User: The target is a DsrE/DsrF-like family protein from Burkholderiales. Where does this 74-residue minibinder sit on it?

Target: MSTSRSPAASTASSDWSDLFPARPDASPLRIVLHAPTPGALARARSNLANLRQDRPGAEVRIVINGPAVEALLDAAPGTPQHLDAAALAHALVCPNTLRKLGREAPAGMRVLPQGGIESLALLQQSAWCYVRC

Starting binder: NNPYYNPEFSDEEQDLYEELIRLLGLRKRRGKLENSEEYFQLLYELYSQAGIYGFTEEEMKEIFDKALAEVAAE

The predicted pose of the binder on its target:
């Protein structure tokens, strides 16, 4: 006199709708990656590469401030802090840090119109998702 | 295989040490390792503004001096 229950089927791993619901009318994903240090700059480069491959419709920018700026300016090709031309198109450099370093940005490097921290706040007010690398 | 690993460092100290080695190495390659005290003060200001670590100036200076000694010996 025992009732037998069939084993419950496993939930498929592709059912992530509780965390990542479909949003057919949503604006494209907009991500600002924050790179304040040489290590964070290398991680931001890797994250940008992954996002460009996996989410080509996303808008991605890297805000670079603090000690990362000197690393960006001086990194040799083939090192983790080097941004090639395609990656550099996503970079936004803090003008206050450049001034403190006594450096100017080379051609092709986009400098923010205000400090990096203020820029991050303004971007978040404009619905950019902030990710610290 | 990390040649700069220091078992006496916390994870945050180790991370800062390696970052300082990178920055000092870049300066050494440009022949600009002089005025290390002035450079330390600039880096302390930049790291403090970024709010990344909770080190006092004295704590960061100890790590900086070890990184400088490492880079100078290379």
């Amino acid at each position: 006199m025992s009732t037998s229950r069939s084993p419950a089927a496993s939930t498929a791993s592709s059912d992530w709708s509780d965390l990542f619901p479909a949003r057919p009318d949503a604006s494209p994903l907009r991500i600002v990656l924050h790179a304040p240090t040489p290590g964070a700059l290398a991680r931001a480069r890797s994250n940008l590469a992954n996002l460009r491959q996996d989410r080509p419709g996303a808008e991605v920018r890297i805000v670079i401030n603090g000690p990362a700026v000197e690393a960006l300016l001086d990194a040799a090709p083939g090192t983790p802090q080097h941004l090639d031309a395609a990656a550099l198109a996503h970079a936004l450099v803090c003008p206050n840090t450049l001034r403190k370093l006594g450096r100017e940005a080379p051609a092709g490097m986009r400098v923010l119109p205000q400090g990096g921290i203020e820029s991050l706040a303004l971007l978040q007010q404009s619905a950019w998702c902030y990710v610290r690398c | 295989n990390n040649p700069y690993y220091n078992p006496e460092f916390s994870d945050e100290e180790q991370d800062l040490y390696e970052e300082l080695i990178r920055l000092l190495g870049l300066r050494k390659r440009r022949g600009k390792l002089e005025n290390s005290e002035e450079y330390f003060q600039l880096l302390y200001e930049l790291y403090s503004q970024a709010g990344i670590y909770g080190f006092t100036e004295e704590e960061m200076k100890e790590i900086f001096d070890k990184a400088l000694a490492e880079v100078a010996a290379e």

Reply: Two binder helices and a loop cover a patch made mostly of target helices and loops, where prolines and small residues lie among charged side chains. All structures and binding outcomes here come from computation, not measurement. Each candidate is compared with the working design, and a swap is carried forward only if it improves the prediction.

User: Binder D15, in helix 1, has no steady target contact. What does D15->E do?

Reply: Predicted affinity increases, and the swap is kept. E15 forms a salt bridge with target R43, probably because the extra methylene brings its carboxylate within reach. Binder R22 also gains contact with target Q81.

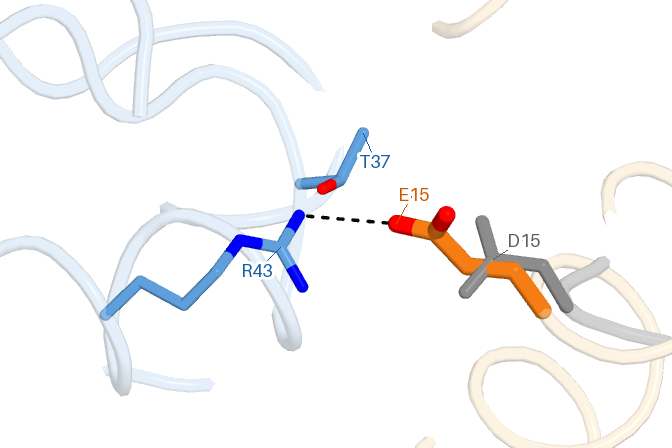
D15->E near target T37 and R43, with the old side chain gray, the new one orange and target residues blue. Each close-up shows one of several predicted models, with close polar atoms joined by dashes; the discussion ignores those that don't recur across predictions.

User: In helix 2, binder E45 lies against target K100 and forms a salt bridge with it. What about E45->N?

Reply: This is predicted to be strongly deleterious, with no reliable binding pose. Shorter, uncharged asparagine cannot make that salt bridge, which likely explains the loss.

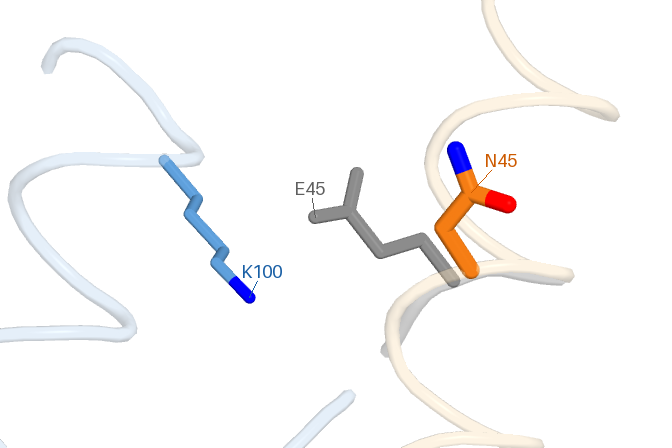
E45->N overlaid on the earlier pose, beside target K100.

User: Binder loop residue I52 touches target P36, T37 and R132. How does I52->S fare?

Reply: Predicted affinity decreases sharply, and the binder's placement becomes uncertain. Small, polar serine probably cannot cover the surface that the branched hydrocarbon covers.

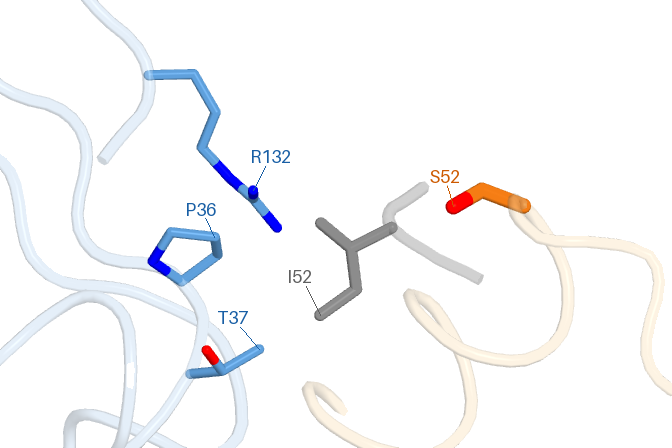
I52->S overlaid on the earlier pose, with target P36, T37 and R132.

User: Binder R30, in helix 1, forms salt bridges with target E70 and D74, though it sits near the positive target R103. What happens with R30->Y?

Reply: The candidate is predicted to bind far more weakly and has no dependable pose. Losing both acid pairings seems to outweigh any relief from repulsion.

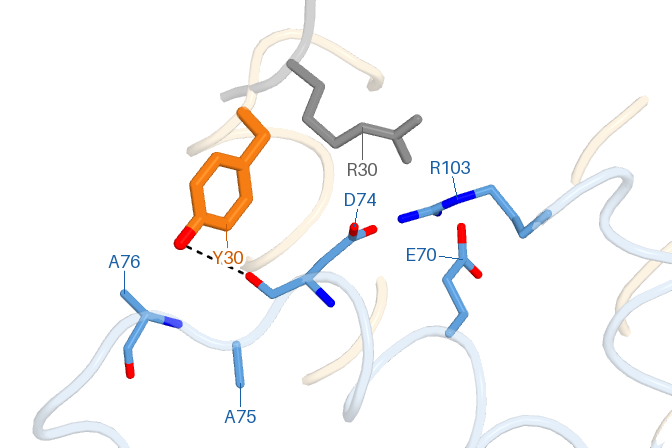
R30->Y among target E70, D74, A75, A76 and R103.

User: On the same helix, binder L26 rests against target D74. And L26->K?

Reply: A large decrease in predicted affinity follows, without a clear bound arrangement. Lysine could in principle pair with the aspartate, but leucine's compact nonpolar shape may matter more here.

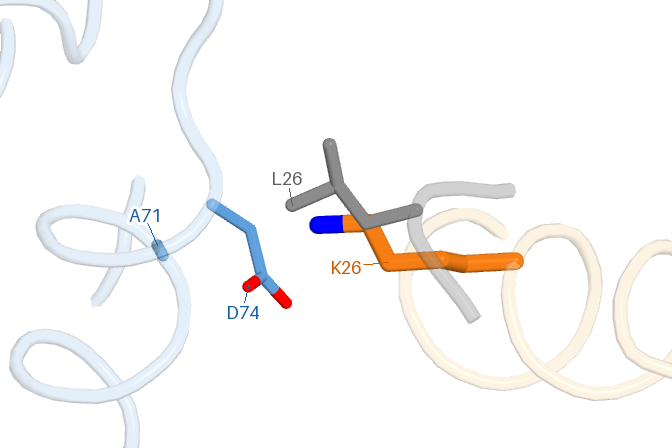
L26->K beside target A71 and D74.

User: E45->K reverses the charge of the binder residue paired with target K100. What is the result?

Reply: It is predicted to be highly deleterious, leaving the pose unresolved. Attraction presumably turns into repulsion. Together with the asparagine candidate, this suggests that the position needs its negative charge.

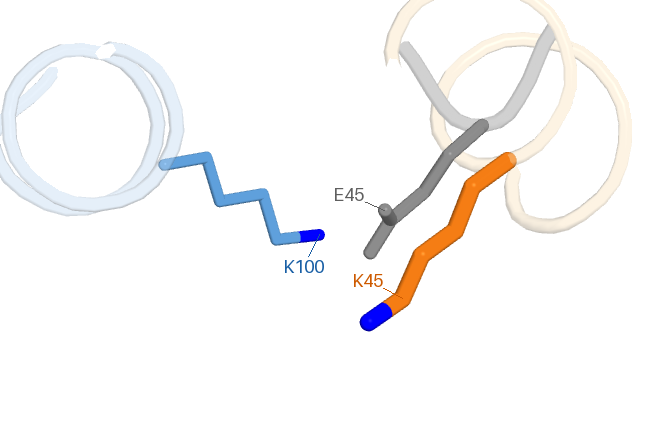
E45->K overlaid on the earlier pose, next to target K100.

User: Binder Y39, in helix 2, leans on target E70 and hydrogen-bonds to it. How about Y39->R?

Reply: Predicted affinity falls steeply, and no trustworthy pose emerges. Arginine offers a complementary charge, but tyrosine probably supplies rigid packing and a well-placed hydroxyl that a flexible chain cannot reproduce.

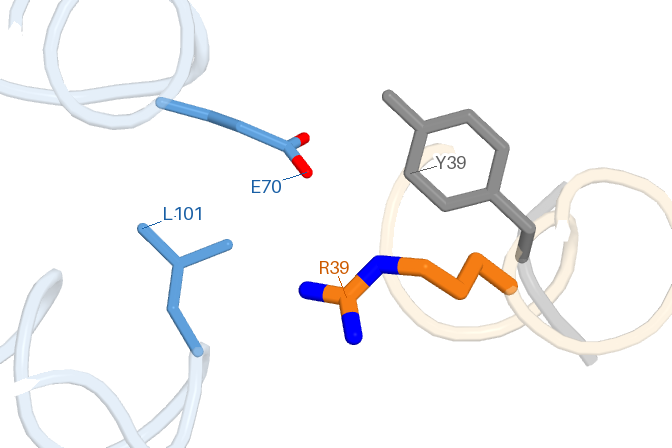
Y39->R with target E70 and L101.

User: A turn along, binder L42 contacts target K100. What does L42->E give?

Reply: The swap is predicted to be strongly deleterious, and the binder cannot be placed reliably. Leucine likely meets the hydrocarbon stem of the lysine, where a carboxylate would be costly to bury.

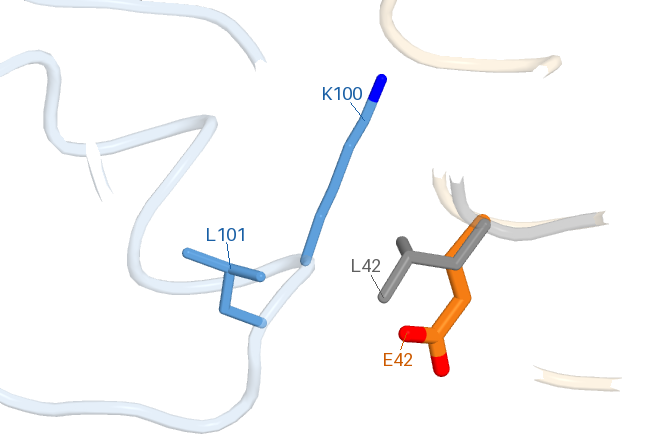
L42->E overlaid on the earlier pose, near target K100 and L101.

User: Back at the binder arginine that bridges target E70 and D74, what about R30->S?

Reply: Predicted affinity decreases greatly, with no settled pose. Neither a large nor a small neutral residue substitutes, which points to arginine's charge and reach as the useful features.

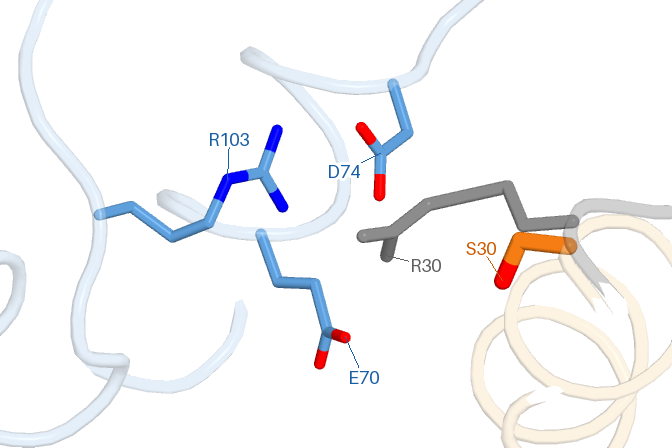
R30->S with target E70, D74 and R103.

User: Binder E19, in helix 1, touches target T37 and P38 and hydrogen-bonds to T37 and the G39 backbone. What does E19->Y do?

Reply: It is predicted to be very deleterious, and the binding geometry is uncertain. The ring may be too bulky for the start of this target helix, where exposed backbone amides would suit a carboxylate.

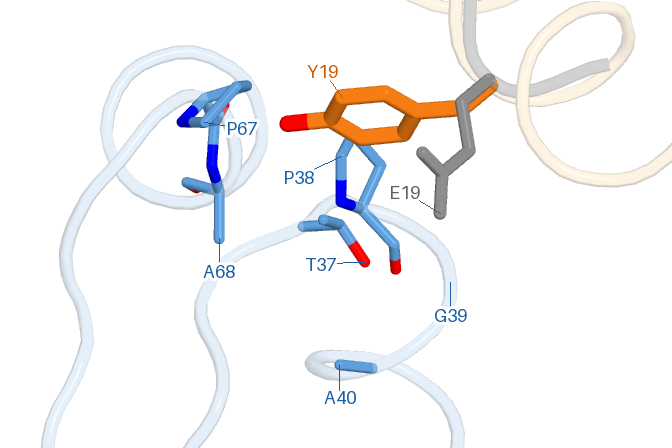
E19->Y overlaid on the earlier pose, near target T37, P38, G39 and P67.

User: In helix 2, binder L46 nestles against target G66, P67, T97 and K100. How does L46->R turn out?

Reply: Predicted affinity decreases steeply, and no credible bound position is found. The swap likely forces a long, charged side chain into a snug, largely nonpolar spot, next to the already positive target K100.

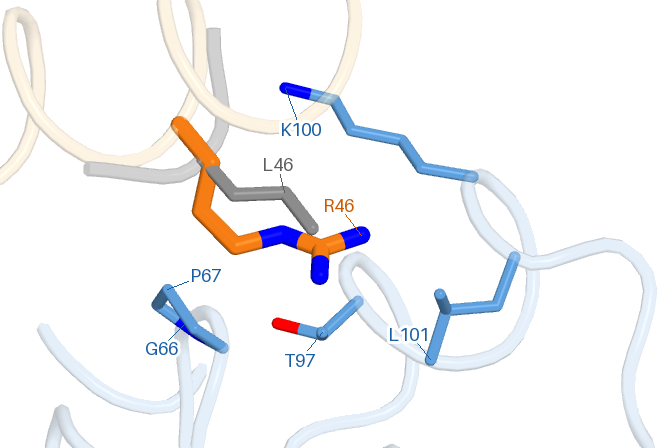
L46->R overlaid on the earlier pose, with target G66, P67, T97 and K100.

User: And E19->W, at the binder glutamate that meets target T37, P38 and G39?

Reply: Predicted affinity drops far below that of the working design, without a convincing pose. Tryptophan is even larger than tyrosine, and likely crowds the site while giving up the hydrogen-bond acceptors.

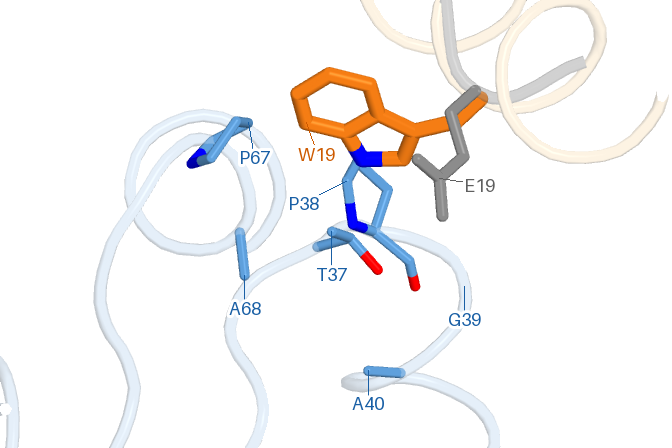
E19->W overlaid on the earlier pose, near target T37, P38, G39 and P67.

User: E19->A puts a methyl group where the binder hydrogen-bonds to target T37 and G39. What follows?

Reply: This too is predicted to be strongly deleterious, with the binder's position in doubt. Alanine is unlikely to crowd anything, so bulk alone cannot account for the losses here. The missing carboxylate is the probable common cause.

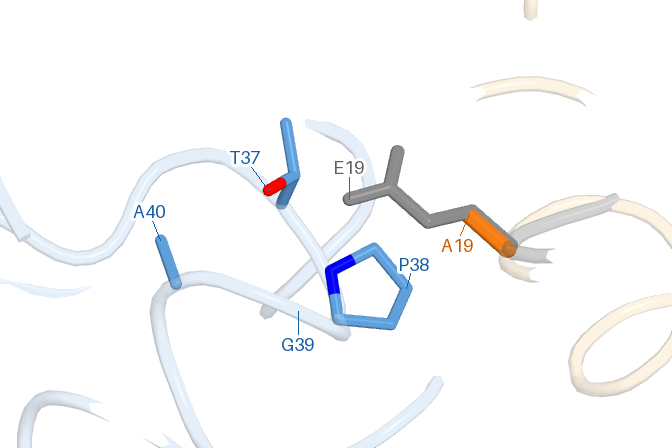
E19->A overlaid on the earlier pose, beside target T37, P38, G39 and A40.

User: What about E19->D, facing that same target stretch from T37 to G39?

Reply: It is predicted to be strongly beneficial, and D19 joins E15 in the working design. The aspartate still touches target P38 and hydrogen-bonds to the G39 backbone, though the T37 contacts are gone. A shorter acid may meet the start of the helix with less strain, but the contacts alone do not explain so large a gain.

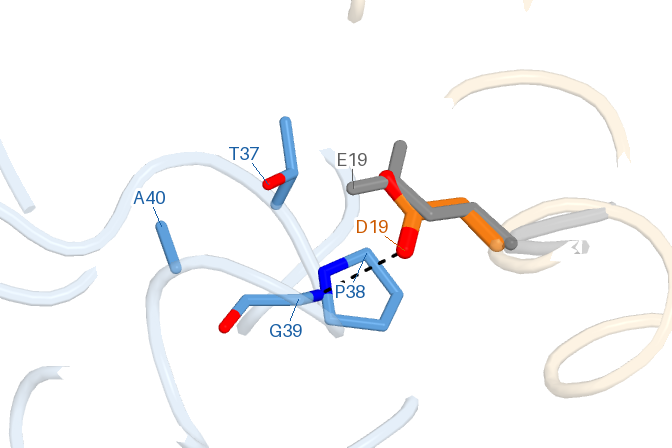
E19->D with target T37, P38, G39 and A40.

User: Binder L42 still lies against target K100. How does L42->F fare?

Reply: Predicted affinity decreases, so leucine stays. F42 reaches target L101 as well as K100, and binder D19 gains a hydrogen bond to target T37. However, binder E45, Y47 and I52 lose their packing against target K100, T37 and R132, respectively. The larger ring may shift the binder enough to loosen its fit elsewhere.

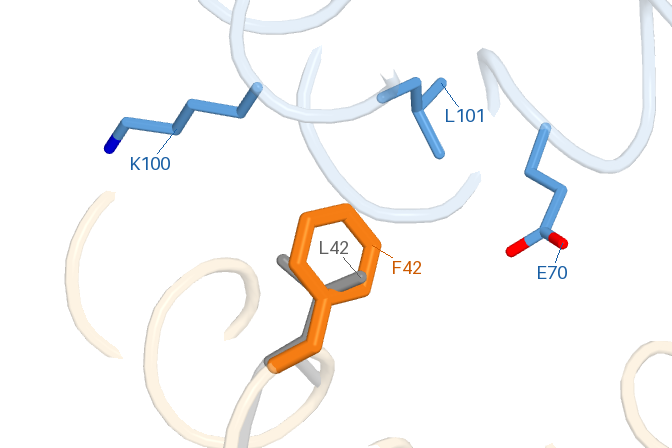
L42->F near target E70, K100 and L101.

User: Binder R22, in helix 1, now touches target P80 and Q81 and hydrogen-bonds to Q81. What happens with R22->F?

Reply: The swap is predicted to be beneficial and enters the working design. F22 gives up the hydrogen bond and settles against target P38, A71, A75 and Q81. Elsewhere, binder L46 regains contact with target K100, while binder Y47 loses touch with target T37. The proline and alanines offer a nonpolar surface that probably suits an aromatic ring better than a charged group.

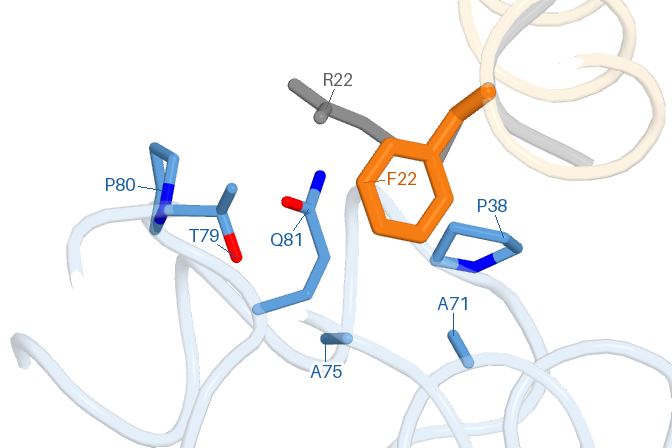
R22->F among target P38, A71, A75, P80 and Q81.

User: In helix 2, binder Q49 rests on target K100. What does Q49->E give?

Reply: It is predicted to be about neutral, so the working design keeps glutamine. E49 retains the contact and adds a salt bridge with target K100. That lysine already pairs with binder E45, so a second acid may add too little to offset the cost of shedding water.

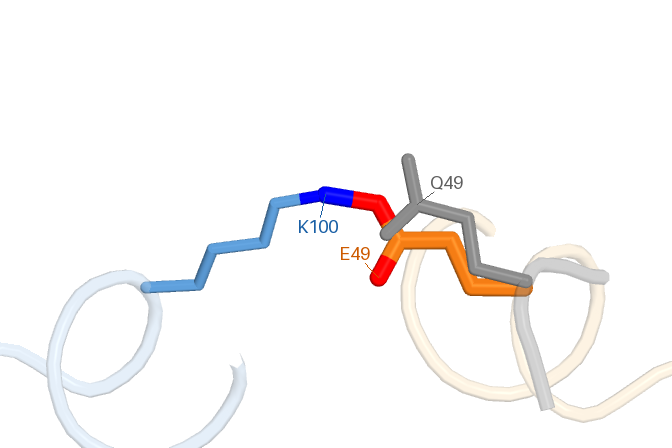
Q49->E beside target K100.

User: Which design comes out best overall?

Reply: The one carrying D15->E + E19->D + R22->F. Its predicted affinity is far above that of the starting binder, and its interface is modelled with confidence.

Final binder: NNPYYNPEFSDEEQELYEDLIFLLGLRKRRGKLENSEEYFQLLYELYSQAGIYGFTEEEMKEIFDKALAEVAAE

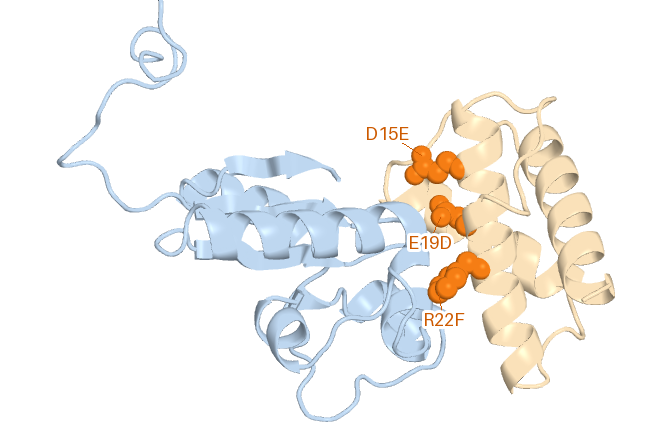
The whole final complex, with the target pale blue, the binder pale orange and the side chains from D15->E + E19->D + R22->F as orange spheres.

User: So what does this target want from a binder?

Reply: On binder helix 1, the predictions favor acids of the right length: glutamate at 15 to reach target R43, and aspartate at 19 against the target G39 backbone. They also favor phenylalanine at 22 over the nonpolar patch of target P38, A71 and A75, leucine at 26, and arginine at 30 to pair with target E70 and D74.

On helix 2 and the following loop, they favor tyrosine at 39 for target E70, and glutamate at 45 with leucine at 42 for the charge and stem of target K100. Leucine at 46 and isoleucine at 52 cover target P67 and P36, while position 49 accepts either glutamine or glutamate.

The predictions argue against removing the charges at binder 19, 30 or 45, putting charges at 26, 39, 42 or 46, adding a ring at 42, or making 52 small and polar. An opposite charge nearby on the target is not reason enough to replace a side chain that already fits.